Side-chain changes in a minibinder against a bacterial DOMON-like protein

The site on this bacterial DOMON-like domain-containing protein poses a problem of mixed chemistry. Its loops carry arginine and lysine close to acidic residues, while its strands and a helical segment add aromatic rings and more glutamates. A binder has to cover the nonpolar surfaces without leaving charged groups cut off from both water and a partner.

The target sequence: MNVLSFSLQPFQGEEPGGDLKIEGTIGRRSDTLSIGYALLGNLSELALPAPAESPGRKDRLWEGTCLEFFLGIQNSGRYWEFNLSPAGHWNVYRFASYRKEMREEPAFASLPSRVRMEPGALRLSLDLGLGKIIPTGRAIEVAVGAVIRTVTGKTNHWALVHPGPRPDFHRRDGFTLSIPAG

The starting design, a minibinder of 91 residues: SLEEREKRIMKELEKLMEELKKRFEKFMKEFKKGGTKEEAKKFLEKIGKEIEQFLKRVENKVSSSAFYEMQKLLYKLEGDFQSELKKAMEN

Predicted starting complex, target first:
Amino acid sequence: MNVLSFSLQPFQGEEPGGDLKIEGTIGRRSDTLSIGYALLGNLSELALPAPAESPGRKDRLWEGTCLEFFLGIQNSGRYWEFNLSPAGHWNVYRFASYRKEMREEPAFASLPSRVRMEPGALRLSLDLGLGKIIPTGRAIEVAVGAVIRTVTGKTNHWALVHPGPRPDFHRRDGFTLSIPAG
Amino acid sequence: SLEEREKRIMKELEKLMEELKKRFEKFMKEFKKGGTKEEAKKFLEKIGKEIEQFLKRVENKVSSSAFYEMQKLLYKLEGDFQSELKKAMEN
Repeated sequence: MNVLSFSLQPFQGEEPGGDLKIEGTIGRRSDTLSIGYALLGNLSELALPAPAESPGRKDRLWEGTCLEFFLGIQNSGRYWEFNLSPAGHWNVYRFASYRKEMREEPAFASLPSRVRMEPGALRLSLDLGLGKIIPTGRAIEVAVGAVIRTVTGKTNHWALVHPGPRPDFHRRDGFTLSIPAG
Repeated sequence: SLEEREKRIMKELEKLMEELKKRFEKFMKEFKKGGTKEEAKKFLEKIGKEIEQFLKRVENKVSSSAFYEMQKLLYKLEGDFQSELKKAMEN
């Protein structure tokens, strides 16, 4: 399994607390994609939702602290947006091209994640079956991001890169991780 | 102030979304009586252009965070309309 490590960057001009870091790993083995996030720093400054009693698909998770990743099929404008709440809620949207034809992806009935909170760290991991959405033998391009809400009401946008003048995780030139076919 | 401008523009966004929903409901009522794919395409193109015009108008008048939220809301609404029209054409 080839595992890629990543570090997210805050958007320029959004001054997050000086010691917060967002890092993680992503890898593919056969038909399974594994992604993990680590939020490292003073978590008491972050607005983190409590674990949900019944985690499920929810719309508009980006209105709170939300971990995100995007999968694009190589040589195609088609992509998916995955939204993961620290509370366990999730959603998956598919797009035909940049922000167009957005709809919930019906291929997923569940998307269970594991969330672990400890002093100075929140960790979230997910294993995902790619066969539901990615044709066999196709490489994928990945963007990773996070919307971080603070207890003071500020919002910070973290991503692998910020290619444009505003936070915009959907830009294809921000899908900088390449994962070959399984 | 920036805060006051953002509150005003957020109200404008809410108004736009309500207006688009009402126009969509009216369009769908007539579309179900015998609408065509071309009529649905033209409706969605008009809505998309209006959404893009609003976003272009406000992008430099609000914080990056507010603009991010406005994009998410409006593109989600557009996608919902498209999904509903697709279902109606399959019937």

Structures and outcomes alike are computed rather than measured, with each effect judged by comparing predicted interfaces. The starting binder meets the target mainly through its third helix. Each trial alters the incumbent, the best design so far, and is compared with it.

Trial 1 makes the change Q82M, toward the end of the binder's third helix, and ranks lower. In the incumbent, Gln82 rests against the target's loop residue Glu101. Methionine has similar reach but lacks the amide, and may be a poorer neighbor for a carboxylate. The variant has no reliable predicted pose, so that explanation is tentative. Gln82 stays.

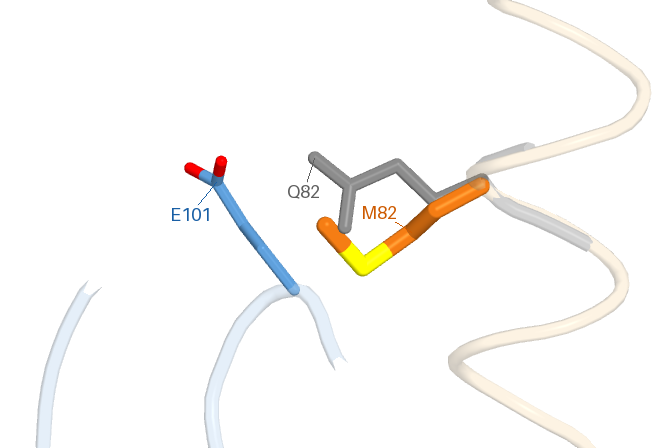
Q82M laid onto the earlier design's pose beside target Glu101, with the old side chain gray, the new one orange and target residues blue. Here and below, any dashes link polar atoms that lie close in one sampled model; the text goes by what most predictions agree on, which may be fewer bonds.

Trial 2, K76Y in the middle of the same helix, lowers predicted affinity. Binder Lys76 forms a salt bridge with target Asp59 and lies against target Tyr93 and Met102. Lysine can serve both kinds of neighbor, having a flexible hydrocarbon stem and a charged tip. Tyrosine gives up the charge and adds a rigid ring, either of which could account for the loss, but the variant cannot be placed with confidence. The starting design remains the incumbent.

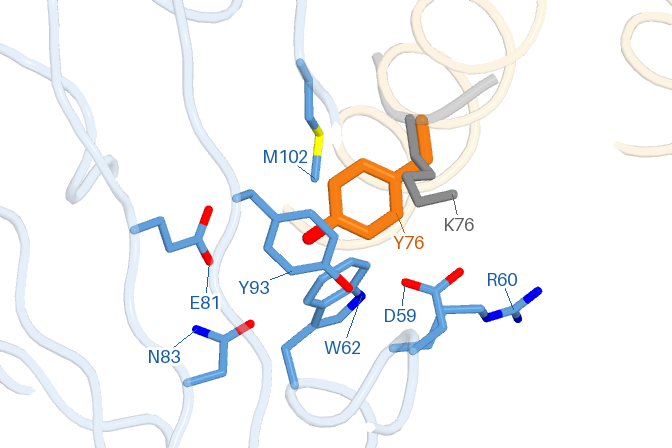
K76Y laid onto the earlier design's pose, among target residues including Asp59, Trp62, Tyr93 and Met102.

Trial 3 introduces S64N at the start of the third helix, and the design ranks far higher. Binder Ser64 touches target Pro167. Asparagine keeps that contact and adds a hydrogen bond to target Arg166, while binder Lys76 loses its contact with target Tyr93. The likely benefit is that the amide reaches polar partners beyond the range of serine's short hydroxyl. S64N is carried forward.

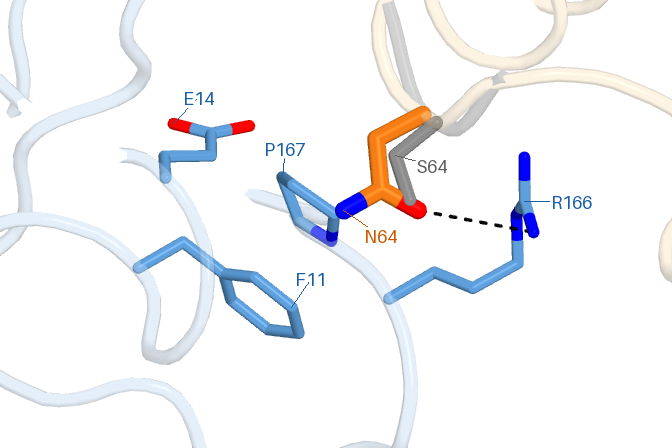
S64N with target Phe11, Glu14, Arg166 and Pro167.

Trial 4 is Y75I, midway along the third helix. Predicted affinity is far lower. The incumbent's Tyr75 lies against target Arg99, and an aromatic ring with a polar hydroxyl is good company for arginine. Isoleucine is branched and purely aliphatic, so it plausibly offers little to that charged side chain. No dependable pose emerges to show its contacts, and the change is dropped.

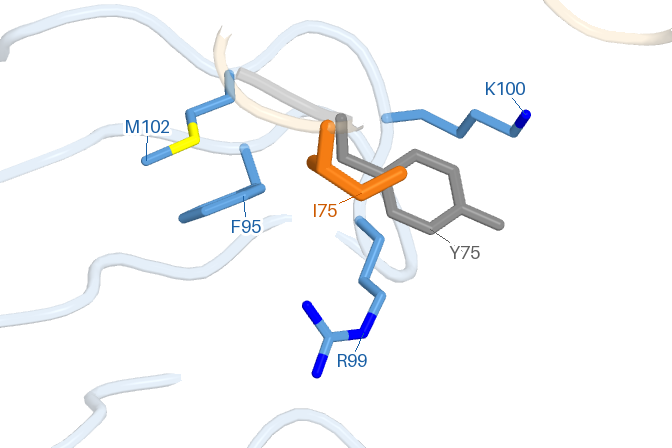
Y75I with target Phe95, Arg99, Lys100 and Met102.

Trial 5 makes Y68G, a turn beyond binder Asn64, and ranks far lower. The binder's Tyr68 fits against target Val147, His157 and Phe169 and makes a hydrogen bond to the target's Glu68. Tyrosine thus covers a largely nonpolar patch and also satisfies an acid beside it. Glycine can do neither, and it tends to weaken helices. The variant's placement is too uncertain to separate these probable costs. Tyr68 is kept.

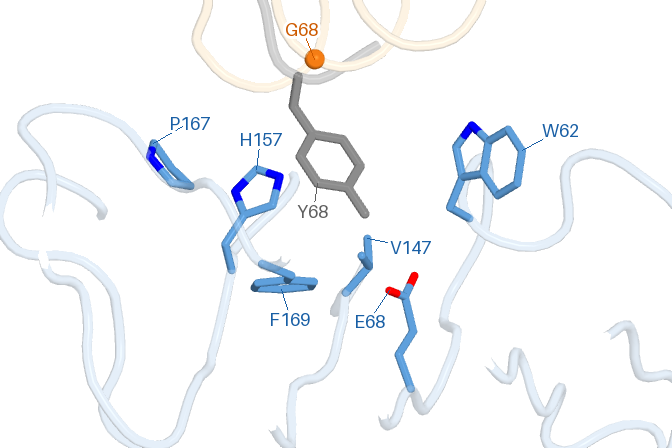
Binder Y68G with target Trp62, Glu68, Val147, His157, Pro167 and Phe169.

Trial 6 combines E69N and L73E, on successive turns of the third helix, and predicted affinity is higher. Binder Glu69 has a salt bridge to target Arg149, which Asn69 gives up, only grazing target Trp62. Binder Leu73 hardly reaches target Arg60, whereas Glu73 lies along it and forms a salt bridge, despite coming near the like charge of target Glu63.

Elsewhere, binder Asn64 gains a hydrogen bond to target Glu14, binder Lys72 gains one to target His170, and binder Lys76 comes close to the positive charge of target Arg60. Pairing an acid with that arginine is an attractive explanation, but neither change is tested alone, so the credit belongs to the pair. Both enter the incumbent.

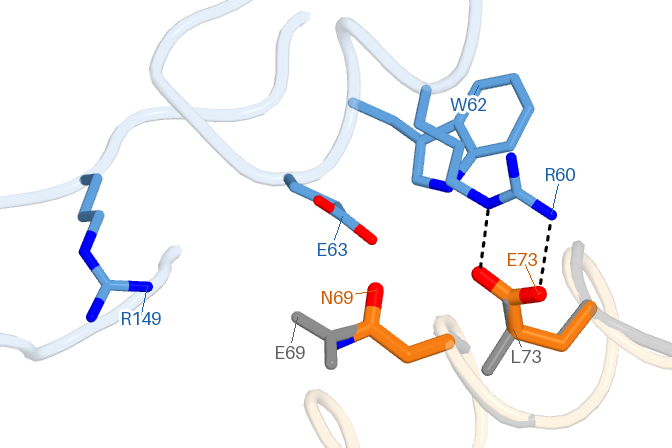
E69N and L73E with target Arg60, Trp62, Glu63 and Arg149.

With N64A, trial 7 ranks far lower. Alanine still touches target Pro167, but it cannot make the hydrogen bond that binder Asn64 now has with target Glu14. Since alanine is generally comfortable in helices, the missing polar group is the more likely cause. Serine and alanine both contact the proline and both trail asparagine, which suggests that this contact alone is insufficient. Asn64 stays.

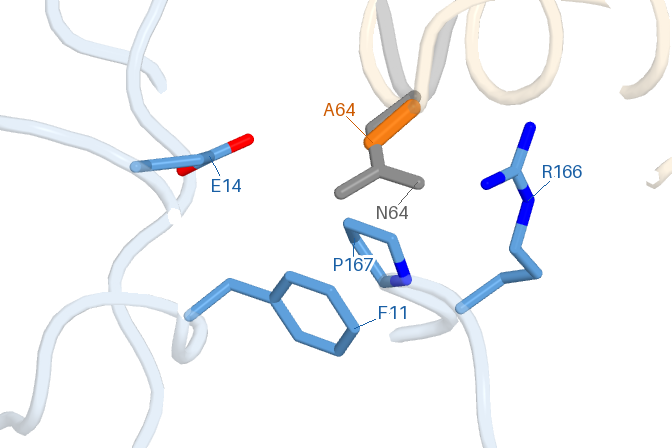
N64A with target Phe11, Glu14, Arg166 and Pro167.

Trial 8 pairs E59D in the second helix with N69W in the third. The ranking is essentially unchanged. Binder Glu59 only brushes target Arg166 in this comparison, while Asp59 forms a salt bridge with it. Binder Trp69 trades asparagine's faint contact with target Trp62 for packing and a hydrogen bond with target Glu63. Binder Ser65 also meets target Thr155, and binder Gln82 loses a hydrogen bond to target Glu101. The added contacts bring no net gain, for reasons the structure does not make clear, and neither change is kept.

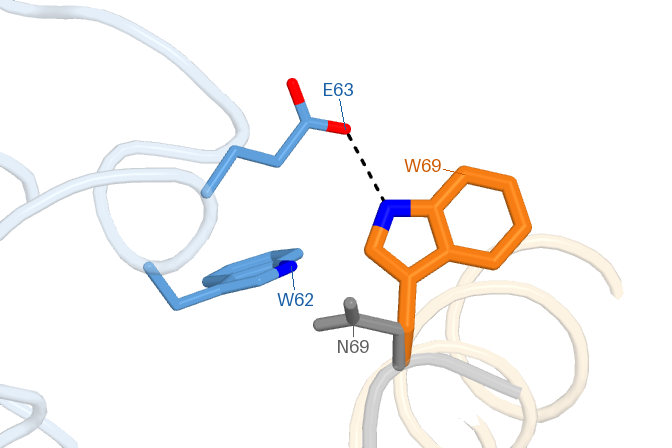
N69W with target Trp62 and Glu63.

Trial 9 makes Y75D, which ranks higher. Aspartate keeps tyrosine's contact with target Arg99 and adds a salt bridge to it. Binder Ser65 gains contact with target Thr155. Against this, binder Glu52 loses its salt bridge to target Lys100, binder Gln71 its hydrogen bond to target Arg99, and binder Lys76 its packing against target Asp59. Read alongside the isoleucine result, the outcome suggests that this position rewards a chemical match to arginine more than bulk: an aromatic ring serves, and a carboxylate serves better. Y75D joins the incumbent.

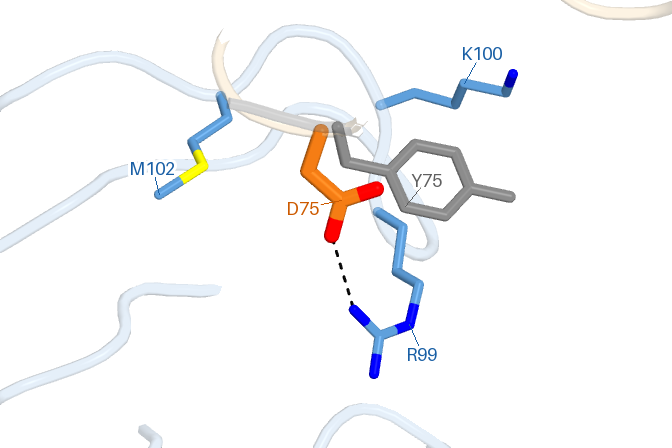
Y75D with target Arg99, Lys100 and Met102.

In trial 10 the change is D75G, and predicted affinity is lower. Glycine loses both the packing and the salt bridge with target Arg99, leaving a marginal contact with target Met102. Binder Gln71 recovers its hydrogen bond to that arginine, and binder Lys72 gains a salt bridge to target Glu68, but these apparently do not compensate. The result supports a direct role for the carboxylate, although glycine's flexibility may also cost the helix. Asp75 is retained.

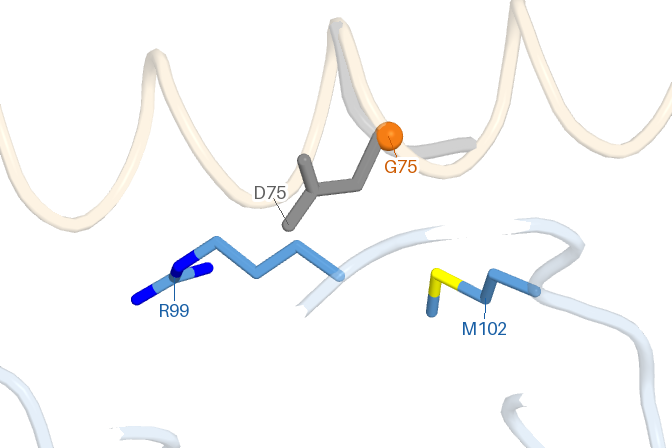
D75G with target Arg99 and Met102.

Trial 11, E78W a turn farther along the third helix, ranks far lower. Binder Glu78 forms a salt bridge with target Lys100. Tryptophan lies against the lysine but cannot balance its charge. The binder also adjusts elsewhere: its Glu59 exchanges a salt bridge with target Arg166 for a backbone hydrogen bond, its Lys76 regains packing with target Asp59, and its Gln82 bonds to the backbone of target Glu101. Losing the charge pair at Lys100 probably dominates, perhaps because binder Glu52 no longer pairs with that lysine either. Glu78 stays.

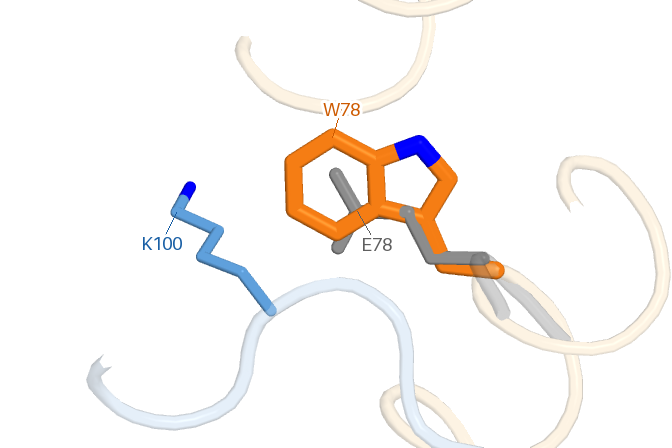
E78W with target Lys100.

Trial 12 combines D75G with S83E, near the end of the third helix. Predicted affinity is far lower. Binder Gly75 again gives up target Arg99 and only skims target Met102. Binder Glu83 turns serine's slight contact with target Arg103 into a salt bridge, and further bridges form from binder Glu52 to target Lys100 and from binder Lys72 to target Glu68. These new pairs do not make up for removing Asp75. The contacts do not explain why the drop is larger than with D75G alone, and the incumbent stands.

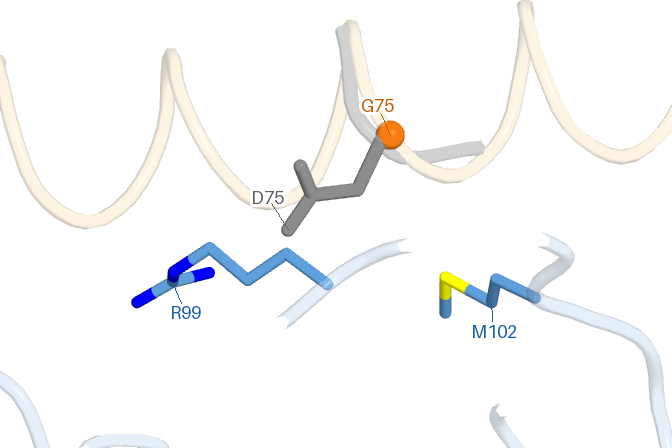
D75G, from the paired change, with target Arg99 and Met102.

Trial 13 makes N64W at the start of the third helix and ranks lower. The indole spreads across target Phe11, Glu14, Arg166 and Pro167, but the hydrogen bond to Glu14 disappears, as does one from the binder's loop residue Asn60 to target Arg166. Broader packing may offset part of that loss, which would fit a smaller drop than with alanine. A compact side chain with a well-placed amide still appears the best match, and Asn64 remains.

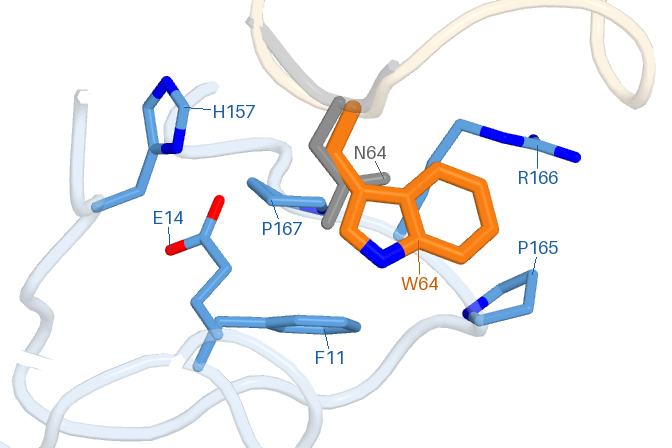
N64W among target residues including Phe11, Glu14, Arg166 and Pro167.

Trial 14 takes S83E alone, and it ranks about level with the incumbent. Binder Ser83 scarcely meets target Arg103, while glutamate again forms a salt bridge with it. At this end of the interface, the attraction may only just repay the cost of ordering the side chains and displacing their water. The change is not kept. Its neutrality here suggests that the larger loss in trial 12 depends on the combination with glycine.

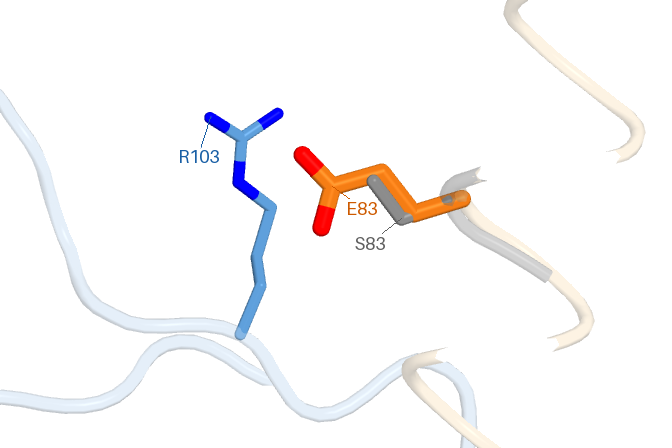
S83E with target Arg103.

Trial 15 joins Q71D and Q82G, both in the third helix, and predicted affinity is lower. Binder Asp71 keeps glutamine's contact with target Arg99 and adds a salt bridge, while binder Gly82 loses target Glu101 and finds no consistent partner. Another acid may add little when binder Asp75 already pairs with that arginine, and glycine may cost both packing and helix stability. Neither change is isolated, so the loss cannot be assigned to one of them. Both are dropped.

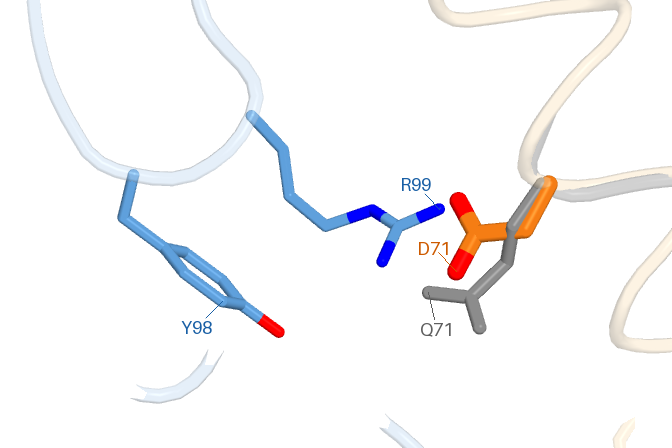
Q71D with target Tyr98 and Arg99.

The best design overall is the incumbent from trial 9, carrying S64N, E69N, L73E and Y75D. It ranks far higher than the starting design, and its interface is predicted with confidence.

Its sequence: SLEEREKRIMKELEKLMEELKKRFEKFMKEFKKGGTKEEAKKFLEKIGKEIEQFLKRVENKVSNSAFYNMQKELDKLEGDFQSELKKAMEN

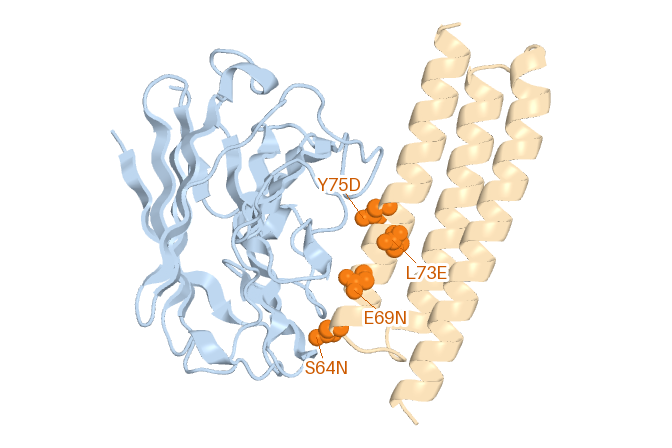
The whole final complex, with the target pale blue, the binder pale orange and the side chains that differ from the start as orange spheres.

Against this target, the predictions favor a helix that sets an aromatic anchor among well-matched polar side chains. The anchor is binder Tyr68, which covers target Trp62, Val147, His157 and Phe169 and hydrogen-bonds to target Glu68. At binder position 64 they favor asparagine, which bonds to target Glu14 while touching Pro167. Acids are preferred at binder positions 75 and 78, facing target Arg99 and Lys100. Binder Glu73 opposite target Arg60 fits the same pattern, though its benefit is seen only together with Asn69. Facing the target's acids, binder Lys76 pairs with target Asp59 and outranks tyrosine, while binder Lys72, never varied, engages target Glu81 and His170. Binder Gln82 beside target Glu101 is preferred to methionine.

The predictions disfavor cutting contact residues back to glycine or alanine, placing an aliphatic side chain such as isoleucine against target Arg99, and trading a matched charge or hydrogen bond for aromatic bulk at binder positions 64, 76 or 78. An extra salt bridge does not by itself raise predicted affinity, as the one to target Arg103 shows. The charge pairs that the predictions most clearly favor lie in the middle of the binder's third helix, at positions 75, 76 and 78.